# Fitting a nanobody to a phosphohistidine phosphatase

A phenylalanine, flanked by a cysteine and an aspartate on a strand, marks our site on the target, a phosphohistidine phosphatase from Lishizhenia. Our binder is a nanobody. Every structure and change in binding here is computed, not measured.

Target: MKLFLLRHAKTQKPGKNQDDFDRDLMEKGIKQCALLSDYFSSKNYNIPTVHCSTAQRTQHTYARIKNSLSSHQLHLHNELYLPSRTEMLKFVWEQKGGDDMMIIGHNNGISDLAMYFLDEPLMLSTGGLVVLEFPFESWAECSKATALCFDLYLPQVV

Starting nanobody: QVQLQESGGGLVQAGGSLTLSCAVSGLTDSIKIMGWFRQAPGKEREFVAAIRRKSGSAYYTDSVKGRFTISRDNAKNTVFLQMNSLKPEDTAVYYCAARVLRGITPYYAAEAYDYWGQGTQVTVSS

Predicted complex (target, then binder):
Amino acid sequence: MKLFLLRHAKTQKPGKNQDDFDRDLMEKGIKQCALLSDYFSSKNYNIPTVHCSTAQRTQHTYARIKNSLSSHQLHLHNELYLPSRTEMLKFVWEQKGGDDMMIIGHNNGISDLAMYFLDEPLMLSTGGLVVLEFPFESWAECSKATALCFDLYLPQVV
Amino acid sequence: QVQLQESGGGLVQAGGSLTLSCAVSGLTDSIKIMGWFRQAPGKEREFVAAIRRKSGSAYYTDSVKGRFTISRDNAKNTVFLQMNSLKPEDTAVYYCAARVLRGITPYYAAEAYDYWGQGTQVTVSS
């Protein structure tokens, strides 16, 4: 059972009077999405479900990589907008079945969740992907230090 | 420093069972993950199974899932690989490995492991 944790790609600095929720990808972020798309195309991952934060930057990260992913269903979640590690852990426990899934979200919660499951220091950069593997068939069984790293990809824009 | 010694290898008929042991000595409390790898003649060393020392969470390559079981006895500093329903393609030298250094290198990569045993031969006849 694999959990794909993807931090959204690099965003613009906040504009005057711009809501954080509405911040969008900058040129570096668009290039990171292109690198992510190439990476997913090379890997042949099967990810039946994608859970994405409702923030503009996470949805636009998804939109730019979606064609490089295998056939999947997308679900948008307000509770994945800037959640704590504890809130993200509860979200994971509530997912039914044992199918592989992706979460597209935000630091620091997404990195804190990865560190919780791995029991290793990790801070995802923008557009960073970590793939965690669990020895379980249910998301409700996932707890501290019960994952191992299956893959790590940090896009580097030159 | 950590020292690893495998035992329990041998010749077994297809469909048979075998238990490998790995005796662990030295700074055993520093070990995070124990693993089993195997290498058939003319092939690269491949991942078989891993276990987290503290939690006992176990991970397997697909070809051995449901047939092999990794376990540990922390009081005796021993890691086991129970191999059931053995096939001729399971024939290999089996290596015990230990990860001590912190990091996130993928658990199936040989580079994730800091210490290695000498290996024990397993031969499965048809």
């Amino acid at each position: 059972m694999k959990l794909f944790l993807l931090r959204h790609a690099k965003t613009q600095k906040p504009g005057k009077n711009q809501d954080d929720f509405d911040r969008d990808l900058m040129e570096k972020g668009i290039k990171q999405c292109a690198l992510l798309s190439d990476y997913f195309s090379s890997k042949n991952y099967n990810i039946p479900t994608v859970h994405c934060s409702t923030a503009q930057r996470t949805q636009h990260t998804y939109a730019r990589i979606k064609n490089s992913l295998s056939s999947h269903q997308l679900h948008l979640h307000n509770e994945l907008y800037l959640p704590s590690r504890t809130e993200m852990l509860k979200f994971v426990w509530e997912q039914k079945g044992g199918d592989d899934m992706m979460i597209i979200g935000h630091n620091n919660g997404i990195s804190d969740l990865a560190m919780y499951f791995l029991d290793e220091p990790l801070m995802l950069s923008t557009g960073g992907l970590v793939v965690l593997e669990f020895p379980f068939e249910s998301w409700a069984e996932c707890s501290k230090a019960t994952a191992l790293c299956f893959d790590l990809y940090l896009p580097q824009v030159v | 420093q950590v020292q690893l010694q495998e035992s329990g290898g041998g010749l077994v008929q297809a469909g048979g069972s075998l238990t490998l042991s790995c005796a662990v000595s030295g700074l055993t409390d520093s070990i995070k993950i124990m693993g089993w790898f195997r290498q058939a003649p003319g092939k690269e060393r491949e991942f078989v199974a891993a276990i987290r020392r503290k939690s006992g969470s176990a991970y397997y390559t697909d070809s051995v899932k449901g047939r092999f079981t990794i376990s540990r006895d922390n009081a005796k500093n021993t890691v086991f690989l129970q191999m059931n329903s053995l096939k001729p393609e399971d024939t290999a030298v089996y290596y015990c490995a230990a990860r001590v250094l912190r990091g996130i290198t993928p658990y199936y990569a040989a580079e994730a492991y800091d210490y290695w045993g000498q290996g024990t031969q397993v031969t499965v006849s048809s």

Numbering runs sequentially along each chain, without an antibody scheme. Each step alters the incumbent, the best nanobody so far.

## Step 1. S55N

Problem: Is the S55N version, altered in CDR2, a better binder than the starting design?

Solution: Yes, it is predicted to be much better and becomes the incumbent. Ser55 only grazes target Ala145, whereas asparagine hydrogen-bonds to its backbone. The longer polar side chain probably supplies the necessary reach.

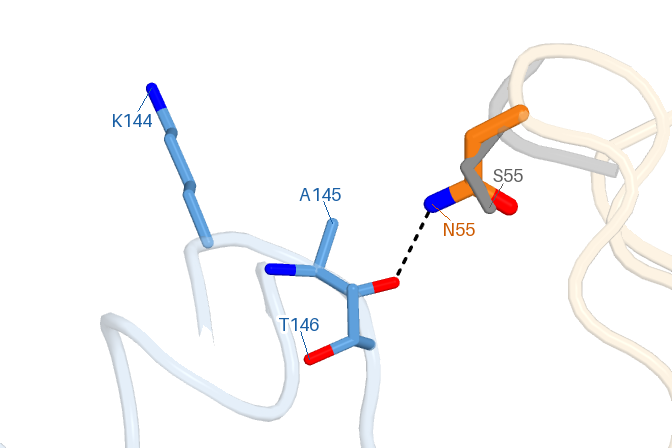
S55N beside target Lys144, Ala145 and Thr146, with the old side chain gray, the new one orange and the target blue. Only one of the repeated predictions is pictured each time, with dashes for its possible hydrogen bonds; the text goes by what most predictions agree on, which may be fewer bonds.

## Step 2. I104V

Problem: Should I104V, in CDR3, keep, gain or lose binding?

Solution: It is expected to keep it, and the incumbent stays. The shorter valine still rests against target Glu120 and Leu122 but gives up Leu152, a contact that seems dispensable here.

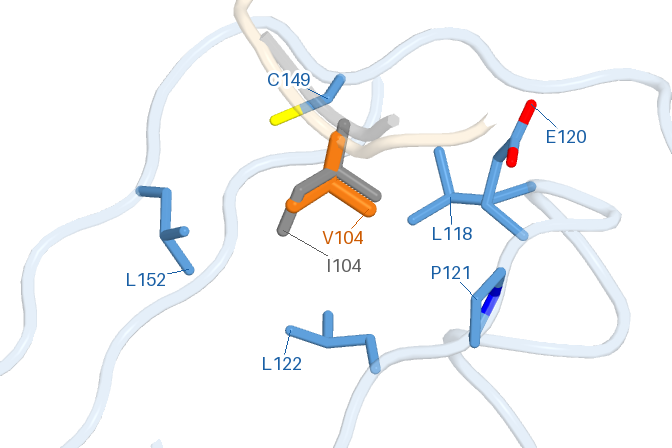
I104V near target Glu120, Leu122 and Leu152.

## Step 3. R52W, Y107F, Y108F

Problem: With R52W in CDR2 and Y107F and Y108F in CDR3, does binding drop?

Solution: Yes, predicted binding drops sharply, so we discard them. Tryptophan lies against the target but loses Arg52's hydrogen bonds to the backbone of target Leu118, Ala145 and Ala147. Without hydroxyls, positions 107 and 108 lose their respective bonds to target Glu133 and the Phe150 backbone. Binder Asn55 and Tyr59 lose backbone partners too. Lost polar contacts are a plausible cause, but we cannot single out a replacement.

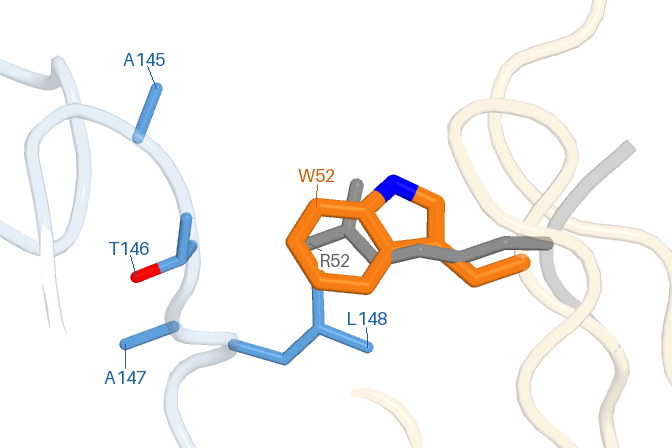
R52W near target Ala145, Ala147 and Leu148, with the old binder laid onto the new pose.

## Step 4. R52K

Problem: What happens to affinity with R52K?

Solution: Predicted affinity falls steeply, and Arg52 stays. Lysine keeps the charge and the bonds to target Ala145 and Ala147, but loses the bond to Leu118 and the packing against Ala145. Arginine's broad guanidinium group apparently bridges backbone oxygens that a single amine cannot span.

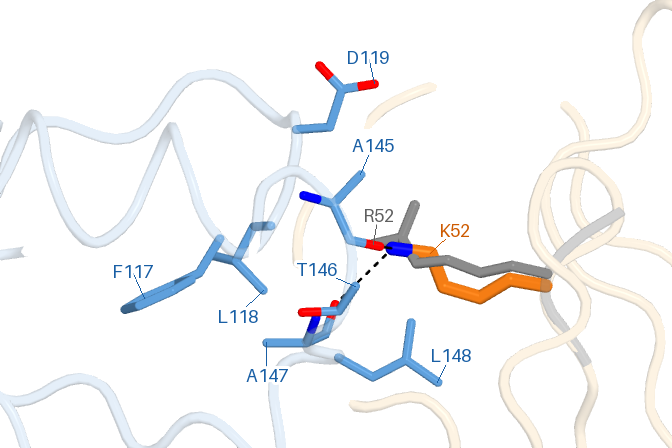
R52K among target Leu118, Ala145 and Ala147.

## Step 5. P106Y

Problem: Does P106Y, in CDR3, help, hurt or do neither?

Solution: It hurts the prediction badly and is dropped. Pro106 sits against target Phe150, while the tyrosine variant cannot be placed reliably, leaving no contacts to interpret. Proline's rigid ring may help shape the loop.

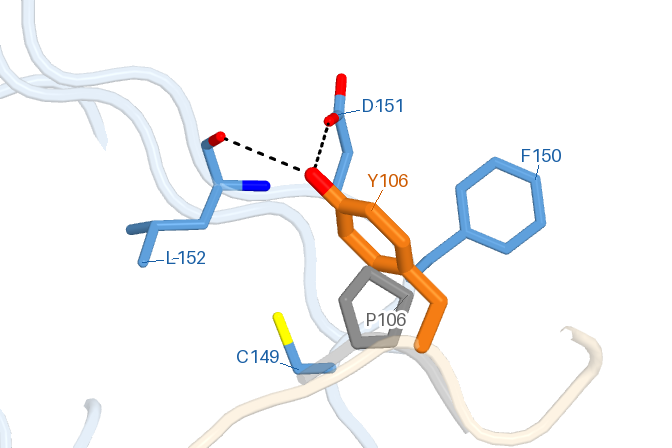
P106Y beside target Phe150 and Asp151.

## Step 6. Y107D

Problem: What is the net effect of Y107D?

Solution: A large predicted loss, so Tyr107 remains. Aspartate keeps the backbone pairing with target Cys149, adds a side-chain bond to that backbone and still touches Leu148. However, it abandons Glu133 and Phe150. A short acid is probably a poor substitute for a ring that covers this strand and bonds to a glutamate.

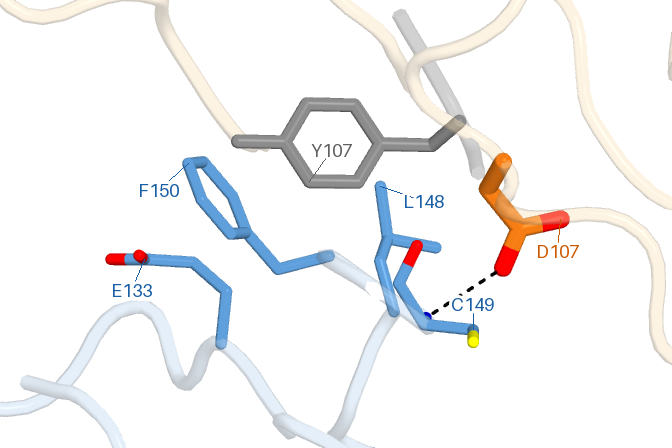
Y107D near target Glu133, Cys149 and Phe150.

## Step 7. R52H

Problem: Does R52H make a better binder than the incumbent?

Solution: No, it is predicted to be far poorer and is set aside. No trustworthy pose emerges, but histidine, shorter and mostly neutral, seems unlikely to reproduce arginine's bonds to the target backbone.

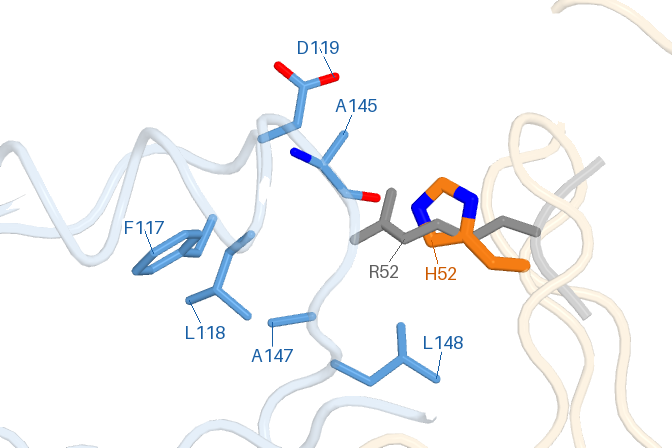
R52H near target Leu118, Ala145 and Ala147.

## Step 8. R102K, G103D, Y108D

Problem: Should CDR3 carrying R102K, G103D and Y108D keep, gain or lose binding?

Solution: It is expected to lose heavily, and the incumbent stands. Arg102 only skims the target, but Gly103 bonds through its backbone to target Glu120, and Tyr108 engages Phe150. None of the new residues holds a lasting contact. Added acids may be repelled by this acidic surface, though their separate effects are unknown.

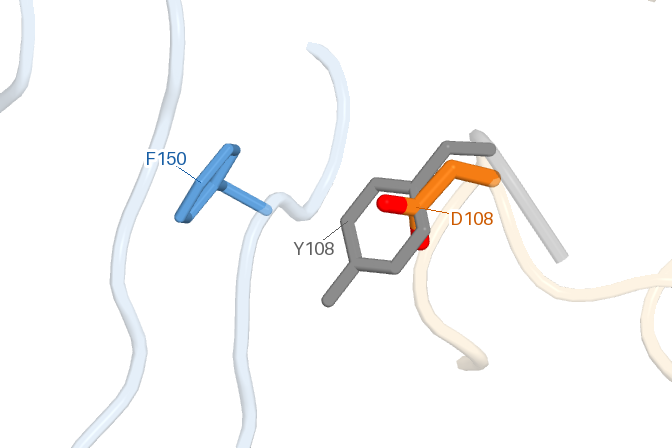
Y108D beside target Phe150.

## Step 9. I33V, P106R, Y108D

Problem: Combine I33V in CDR1 with P106R and Y108D: does binding drop?

Solution: Yes, modelled binding drops a long way, and none is kept. Valine largely withdraws from target Leu148, and Asp108 loses Phe150. Arg106 bonds to the Phe150 backbone but approaches the like-charged target Lys43. Any of these replacements could contribute.

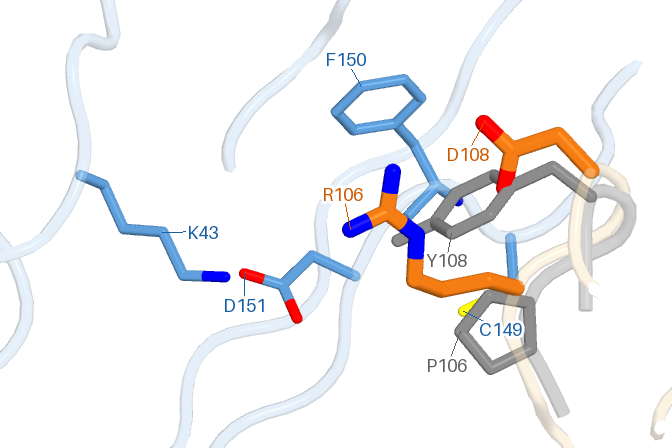
P106R and Y108D near target Lys43 and Phe150.

## Step 10. S57L

Problem: What happens to affinity when S57L enters CDR2?

Solution: Predicted affinity rises, giving a new incumbent. Serine merely brushes target Pro135 and Thr146, while leucine settles against both and reaches Phe136. Covering this largely nonpolar patch probably explains the gain.

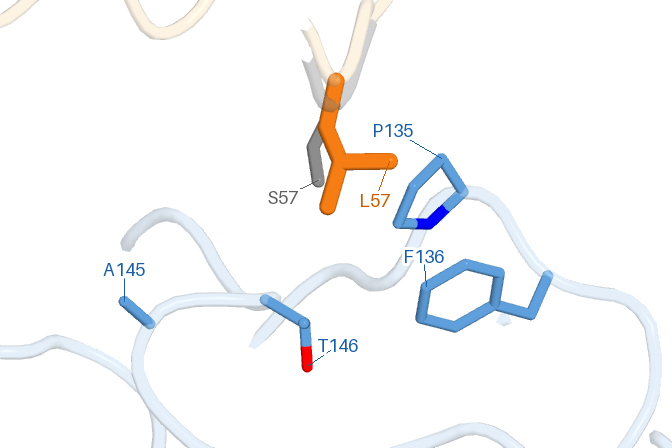
S57L against target Pro135, Phe136 and Thr146.

## Step 11. Y59A

Problem: Is Y59A, in CDR2, helpful, harmful or neutral?

Solution: Very harmful in the prediction, so Tyr59 stays. Alanine gives up the ring's packing against target Pro135 and Leu148 and the hydrogen bond to the Thr146 backbone. Binder Ile33 and Arg52 also lose Leu148, suggesting that the tyrosine supports its neighbours. A new salt bridge from binder Lys54 to target Asp119 does not compensate.

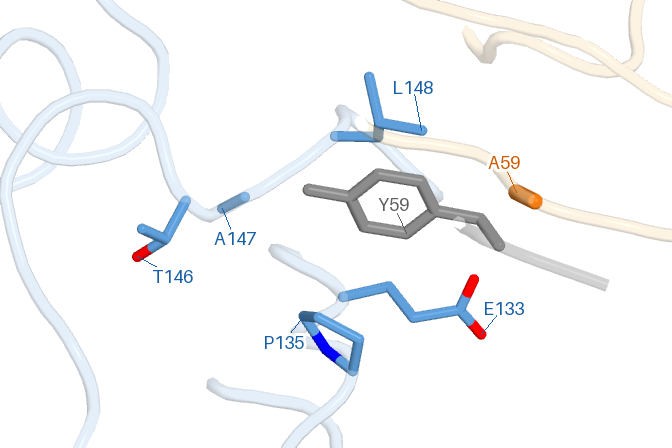
Y59A near target Pro135, Thr146 and Leu148.

## Step 12. R99K, I104V, Y108R

Problem: What is the net effect of R99K, I104V and Y108R in CDR3?

Solution: A predicted gain, and all three enter the incumbent. Lys99 forms a salt bridge with target Glu120, where arginine had no stable partner. Arg108 trades tyrosine's backbone bond for a salt bridge with target Glu133, still leaning on Phe150. Val104 leaves Glu120 and nestles among target Leu118, Leu122, Cys149 and Leu152, while binder Pro106 shifts from Phe150 to Asp151. Since I104V alone changed little, charge pairing is an attractive explanation, but the credit belongs to the combination.

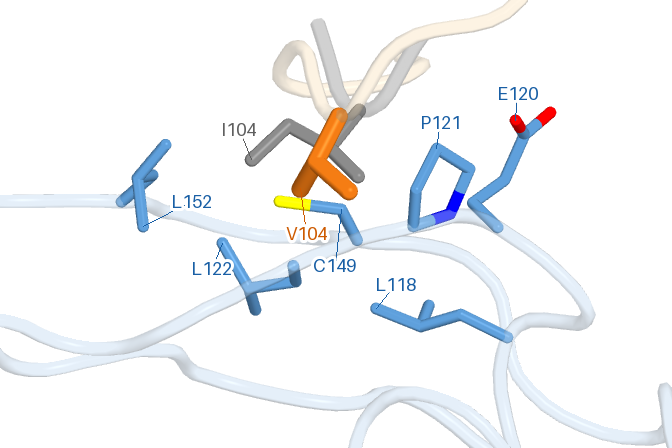
I104V among target Leu118, Leu122, Cys149 and Leu152.

## Step 13. R102N

Problem: Is the R102N version a better binder?

Solution: No, they are predicted to be on par, and we keep Arg102. In the incumbent, it now bonds to the backbone of target Asp119 and forms a salt bridge with Glu120. Asparagine loses both, and the contacts do not explain why that costs so little.

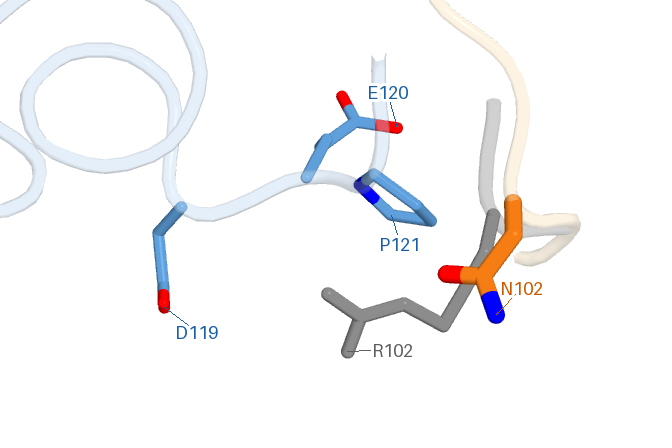
R102N near target Asp119 and Glu120.

## Step 14. L57Y, G103L, Y107S

Problem: Should L57Y, G103L and Y107S together keep, gain or lose binding?

Solution: They are expected to lose binding and are not adopted. Tyr57 touches the same target residues as leucine. Leu103 loses glycine's backbone bond to target Glu120, and Ser107 keeps the Cys149 pairing but releases Glu133 and Phe150. The CDR3 replacements look the likelier causes, though neither is tested alone.

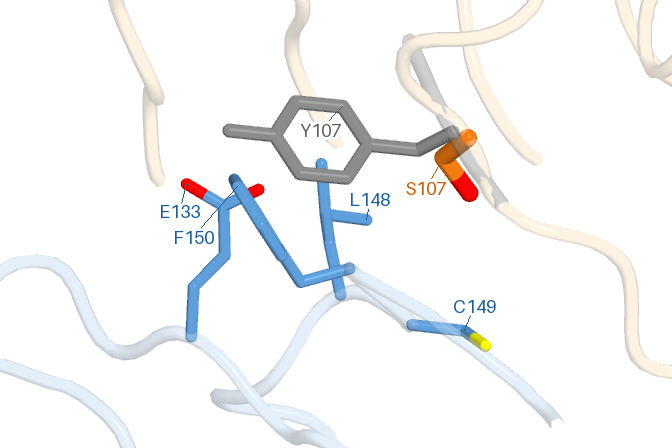
Y107S near target Glu133, Cys149 and Phe150.

## Step 15. P106F

Problem: Does binding drop with P106F?

Solution: Yes, computed binding drops greatly, and Pro106 stays. Proline rests against target Asp151, whereas phenylalanine only skims Cys149, Phe150 and Asp151. Binder Val104 also loses target Leu152. As with tyrosine, a bulky ring may disturb the loop's fit.

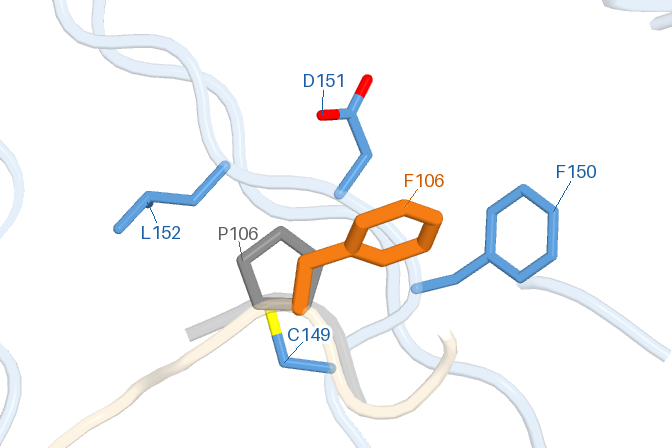
P106F beside target Cys149, Phe150 and Asp151.

## What this target wants

The best design comes from step 12. It carries S55N, S57L, R99K, I104V and Y108R, and is predicted to bind far better than the start.

Final nanobody: QVQLQESGGGLVQAGGSLTLSCAVSGLTDSIKIMGWFRQAPGKEREFVAAIRRKNGLAYYTDSVKGRFTISRDNAKNTVFLQMNSLKPEDTAVYYCAAKVLRGVTPYRAAEAYDYWGQGTQVTVSS

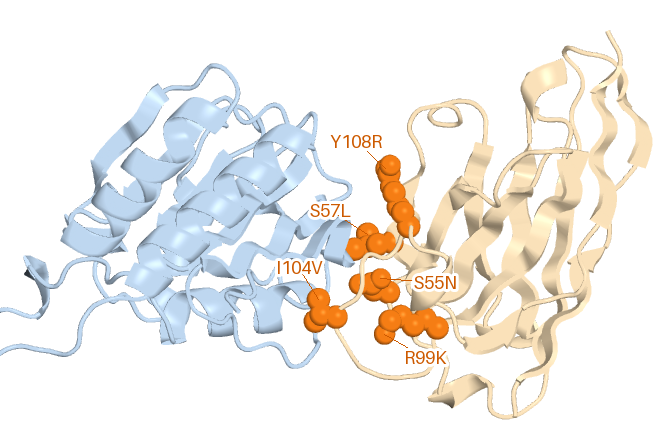
The final complex, with the target pale blue, the binder pale orange and the changed side chains as orange spheres.

In CDR2, the predictions favor side chains that reach the target's backbone: arginine at 52, asparagine at 55 and tyrosine at 59. Leucine at 57 covers the patch around target Pro135.

In CDR3, they favor proline at 106 and tyrosine at 107, which pairs with target Cys149 and bonds to Glu133. Lys99 and Arg108, facing target Glu120 and Glu133, are favored in combination with the compact, nonpolar Val104. Position 102 tolerates asparagine.

The predictions argue against replacing Arg52 even with lysine, putting large residues at 106, shrinking either tyrosine or, less certainly, adding acids to CDR3.